Interviewer: The target is a peptidase from Methanosarcina, possibly just one domain of it: MITKKFGTGTLFLTMFLICMAFMPAANAEEAVNVVENAKDGYVGILSPILYIDISGDLSQPSNTDTYYFTVPSGKGWDRVSADVLVSNIHTLDINGDISIELIKPDGTKVAGDTIYGTETHLDFNYDPGYDLTAGTWKIKVKGVDLNGTPGYDGSATVYN

The starting design is a 63-residue minibinder: RERYDFSPEAQEFFEDSERRLFEAFRELRSRLPPGSPESQQLRQSMQVAQQEFFRAFLAAVSR

Where do they meet?

Designer: The binder's two helices lie against the target's strands around Leu85 and Asp153, the stretch from Ser87 to Leu92, and a greasy helical segment from Phe6 to Phe22. Every structure and outcome here comes from computation, with no assay behind it.

Interviewer: The first design combines Leu21→Ala and Leu32→Tyr. Is predicted binding weaker or stronger?

Designer: Stronger. In the first helix, Ala21 touches target Ile18, where leucine touched Leu17 and Ala21. In the connecting loop, Tyr32 loses leucine's contact with target Val35 and finds no steady partner. The pose shifts, bringing binder Ala10 and Phe13 onto target Phe6. Neither substitution can take sole credit, and both enter the baseline.

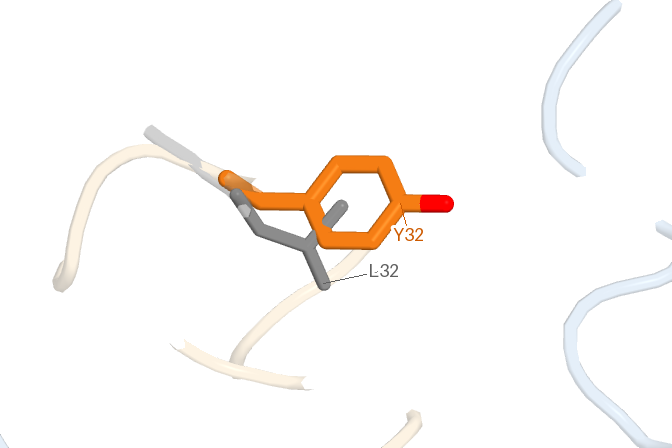
Leu32→Tyr with the old binder laid onto the new pose, old side chain gray and new orange; target residues, blue in close-ups, are too distant to appear. The close-ups each come from a single predicted structure, whose polar contacts are dashed; the text goes by what most predictions agree on, which may be fewer bonds.

Interviewer: Is Phe13→Asn a neutral change?

Designer: Yes, predicted neutral. The first-helix ring rests on target Phe6 and Thr10, while asparagine makes no lasting contact and the pose moves. That packing seems dispensable. The baseline stays.

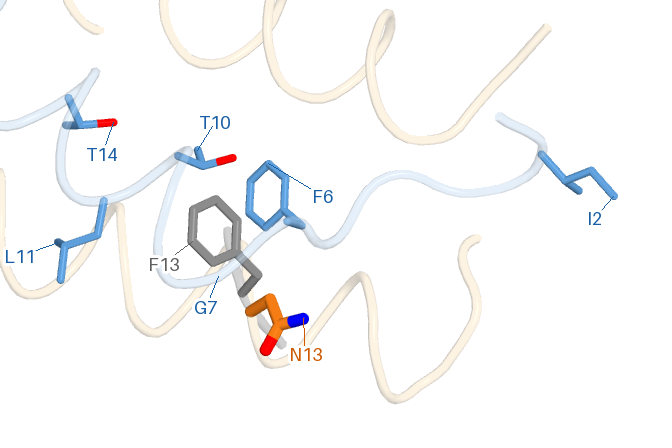
Phe13→Asn, with target Phe6, Thr10 and their neighbours.

Interviewer: Better, worse or a tie for Ala21→Pro?

Designer: Worse, as modelled. The contact moves from target Ile18 to Met15, and the binder repositions. Proline cannot donate a backbone hydrogen bond, so it probably distorts the helix.

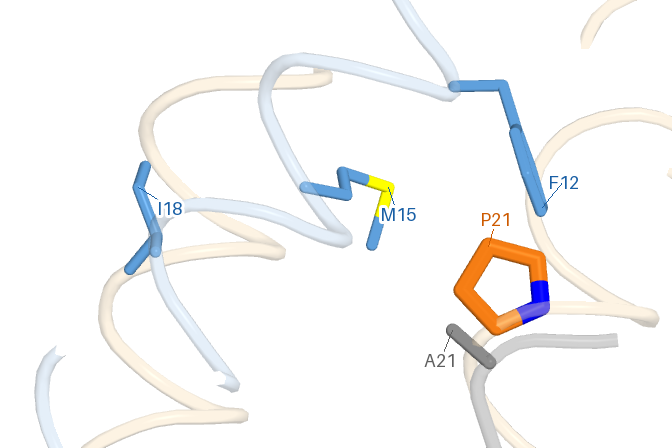
Ala21→Pro, with target Phe12, Met15 and Ile18.

Interviewer: Does Glu18→Thr gain or lose affinity?

Designer: Neither; predicted affinity holds. This first-helix glutamate hydrogen-bonds to target Ser87 and the backbone of Asn88 and Ile89. Threonine gives up those bonds but packs against all three residues. Binder Gln50 gains a bond to the Asn88 backbone, which may compensate. Glu18 stays.

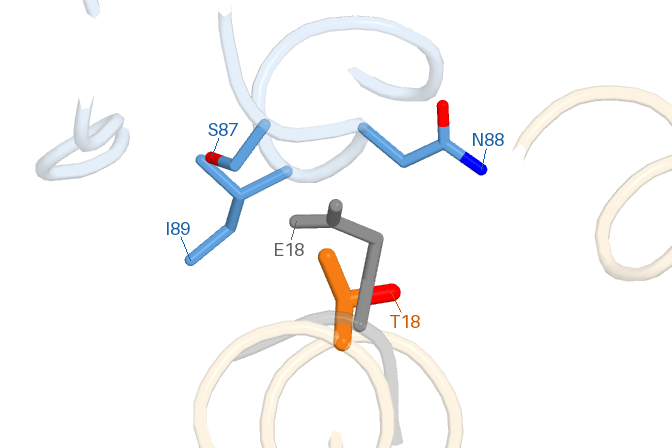
Glu18→Thr, with target Ser87, Asn88 and Ile89.

Interviewer: And Gln50→Ile, in the second helix: weaker or stronger?

Designer: Weaker, in the prediction. Glutamine hydrogen-bonds to target Thr120 and the Val86 backbone. Isoleucine still touches Thr120, and its backbone bonds to Asn88, but its side chain has no polar group. Losing glutamine's two bonds plausibly explains the drop and the shifted pose.

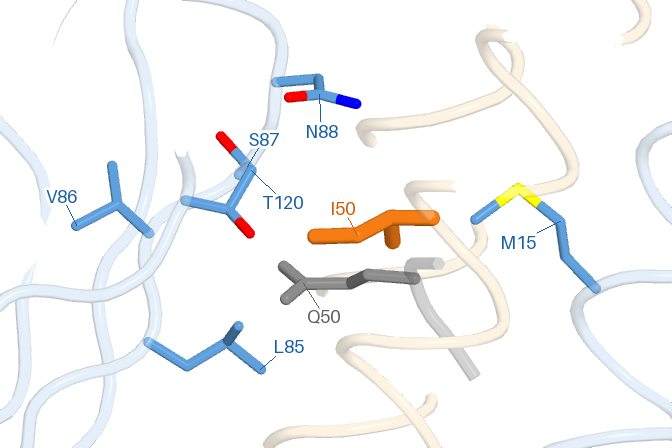
Gln50→Ile, with target Leu85 through Asn88, Thr120 and Met15.

Interviewer: Is Gly35→Phe together with Arg43→Thr neutral?

Designer: No, it is predicted to be very detrimental. Gly35, in the loop, only grazes target Tyr51 and Ser155; phenylalanine reaches Ile49 and Thr157. Arg43, in the second helix, forms salt bridges with target Asp83 and Asp153 and a hydrogen bond to Ser155, whereas threonine merely touches Leu85. Removing a positive charge from this acidic patch looks costly, but replacing a flexible glycine could also matter.

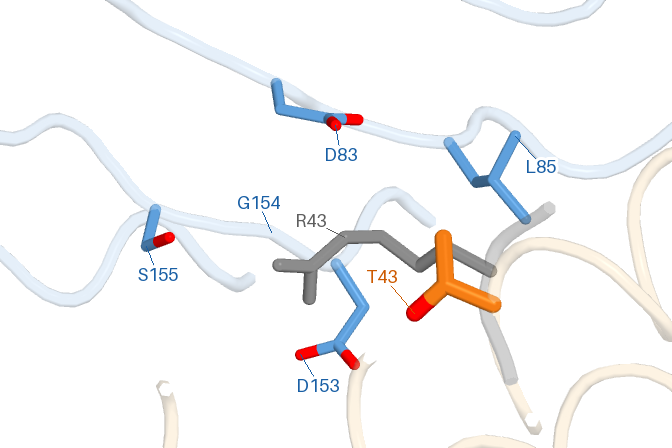
Arg43→Thr, with target Asp83, Leu85 and Asp153 through Ser155.

Interviewer: How would you tag Gln47→Pro with Gln50→Phe?

Designer: Far worse, and the model cannot place the binder with confidence. In the baseline, Gln47 lies against target Leu85 and His121, and Gln50 bonds to Val86 and Thr120. Proline may kink the helix, and phenylalanine cannot replace those bonds, but there are no reliable new contacts to judge from.

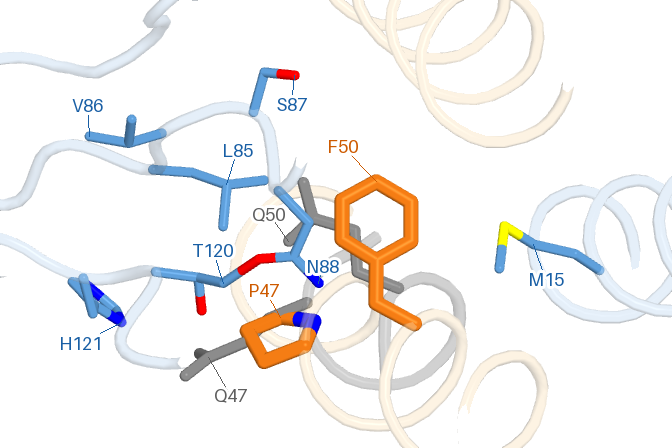
Gln47→Pro and Gln50→Phe, with target residues including Leu85, Val86, Thr120 and His121.

Interviewer: Any gain or loss from Phe25→Tyr?

Designer: Neither is predicted. In the first helix, phenylalanine packs against target Phe22, Leu85 and Asp153. Tyrosine adds a hydrogen bond to Asp153 but loses the other two contacts, and binder Arg43 loses its salt bridge to that aspartate. The trade appears even, so Phe25 remains.

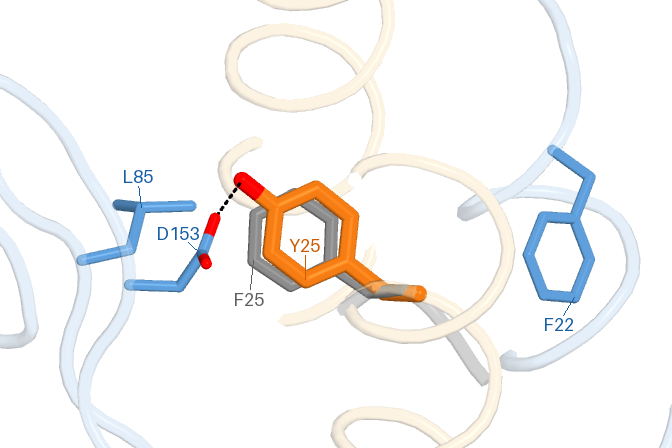
Phe25→Tyr, with target Phe22, Leu85 and Asp153.

Interviewer: Weaker or stronger with Glu18→Asp?

Designer: Neither, as computed. The shorter acid loses the hydrogen bond to target Ser87 but keeps those to the Asn88 and Ile89 backbone. Since threonine also ties, the position seems to need neither glutamate's length nor its charge. The baseline is unchanged.

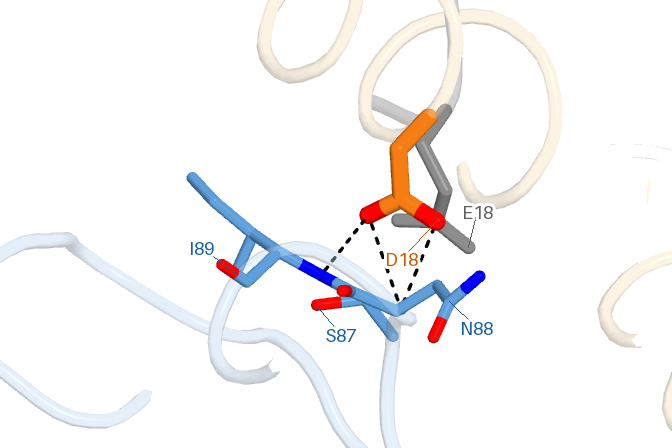
Glu18→Asp, with target Ser87, Asn88 and Ile89.

Interviewer: Is Leu28→Val neutral for binding?

Designer: No, it is predicted to be beneficial. Both side chains, late in the first helix, pack against target Phe22. Elsewhere, binder Arg43 trades its hydrogen bond with target Ser155 for packing and a backbone bond at Asp153. The smaller valine may let the binder settle differently, though its own contacts don't explain the gain. Val28 joins the baseline.

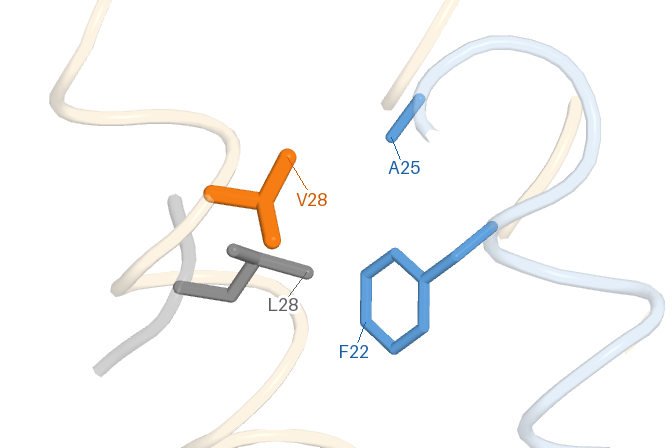
Leu28→Val, with target Phe22 and Ala25.

Interviewer: Better, worse or a tie for Phe25→Asn plus Arg26→Tyr?

Designer: Much worse in the model, with no dependable pose. Phe25 normally covers target Leu85 and Asp153, while Arg26 forms a salt bridge with Asp57 and bonds to the Gly56 backbone. The pair removes a hydrophobic contact and a complementary charge at once, so either loss could be responsible.

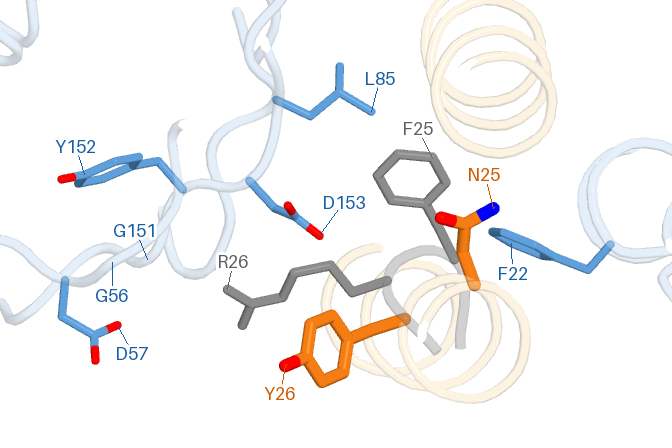
Phe25→Asn and Arg26→Tyr, with target residues including Gly56, Asp57, Leu85 and Asp153.

Interviewer: Does Phe13→Trp gain or lose affinity?

Designer: Neither; expected affinity is conserved. Tryptophan keeps the contact with target Phe6 and loses Thr10 as the pose shifts. With asparagine tying too, side-chain size appears to matter little here. Phe13 stays.

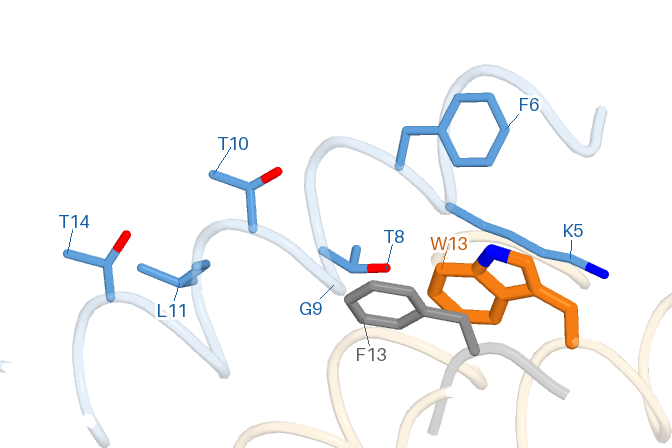
Phe13→Trp, with target Phe6, Thr10 and surrounding residues.

Interviewer: Is the binder weaker or stronger with Phe53→Glu?

Designer: Predicted weaker. This second-helix ring packs against target Thr14 and Leu17. Glutamate holds neither, and the pose changes. A charged group is probably a poor match for that largely nonpolar surface.

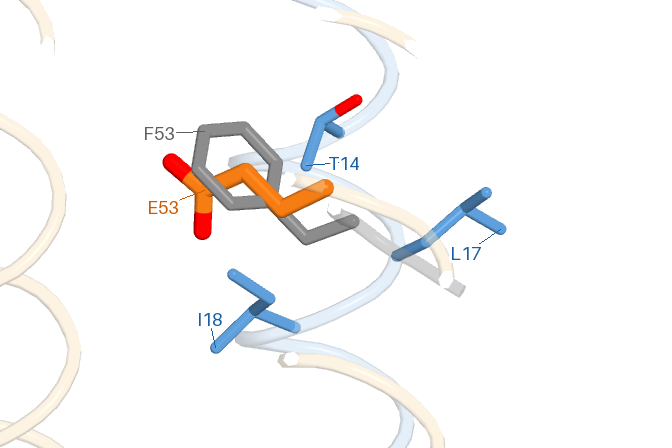
Phe53→Glu, with target Thr14, Leu17 and Ile18.

Interviewer: Is Arg1→Gln neutral?

Designer: Yes, by prediction. Arginine forms a salt bridge with target Asp97, bonds to the Ile94 backbone and touches Tyr116. Glutamine, in a shifted pose, touches only Gly117. Contacts from a loose chain end may be worth little. The baseline keeps Arg1.

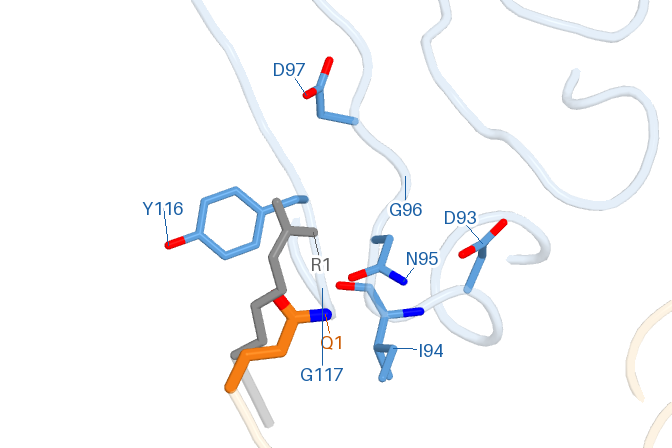
Arg1→Gln, with target Asp93 through Asp97, Tyr116 and Gly117.

Interviewer: What tag does Pro34→Lys get?

Designer: Far worse, as computed. This loop proline rests on target Asp53, and its backbone bonds to Ser155. Lysine gains a salt bridge to Asp53 but loses the Ser155 bond, and binder Arg43 stops packing on target Asp153. Proline's rigidity may hold the loop in a shape that matters more than an extra charge pair.

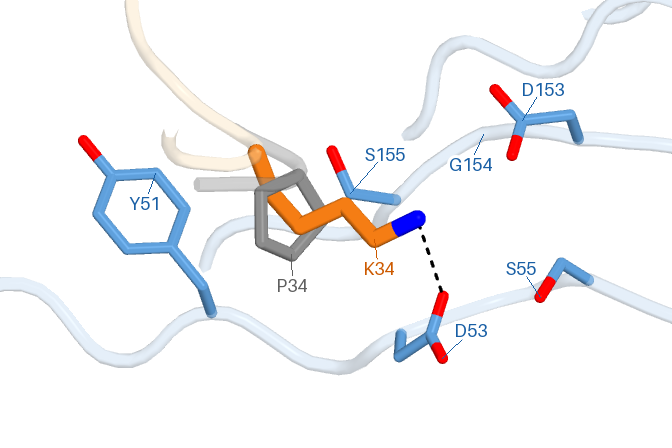
Pro34→Lys, with target residues including Asp53, Asp153 and Ser155.

Interviewer: Does Arg31→Gln gain or lose anything?

Designer: Neither; modelled affinity is about the same. At the end of the first helix, neither residue keeps hold of the target, which fits the tie. Arg31 remains.

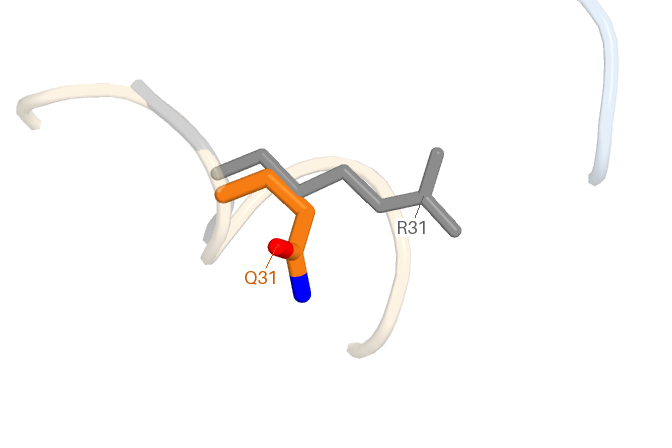
Arg31→Gln, with no target residue near enough to draw.

Interviewer: Which design is best overall?

Designer: The one carrying Leu21→Ala, Leu28→Val and Leu32→Tyr, with a confidently predicted interface that ranks above the start: RERYDFSPEAQEFFEDSERRAFEAFREVRSRYPPGSPESQQLRQSMQVAQQEFFRAFLAAVSR

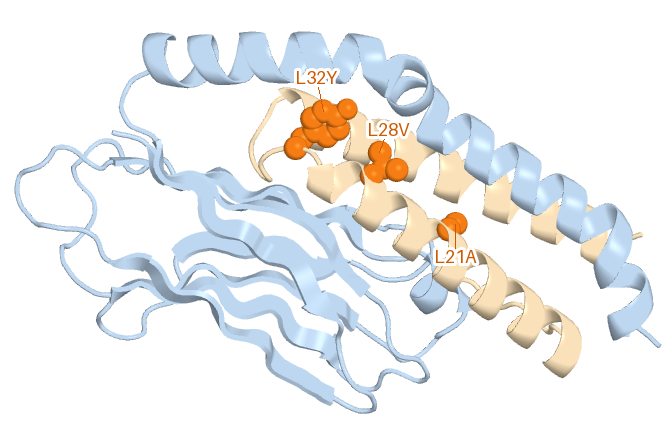
The final complex, target pale blue and binder pale orange, with side chains that differ from the start as orange spheres.

Interviewer: What does this target want from a binder?

Designer: The predictions favor glutamine at binder position 50, bonding to target Val86 and Thr120; a hydrophobic ring at 53, over Thr14 and Leu17; and proline at 34, beside Asp53 and Ser155. They also favor keeping an aromatic residue at 25 and arginines at 26 and 43, facing the target's aspartates, although the losses there come from paired substitutions. Binder Phe22 packs widely around target Leu85 but is untested.

Valine is preferred to leucine at 28, and the best design has a small alanine at 21. Positions 1, 13, 18 and 31 tolerate the changes tried. The predictions argue against prolines within the helices, a nonpolar residue at 50, a negative charge at 53, and giving up the loop proline for a salt bridge.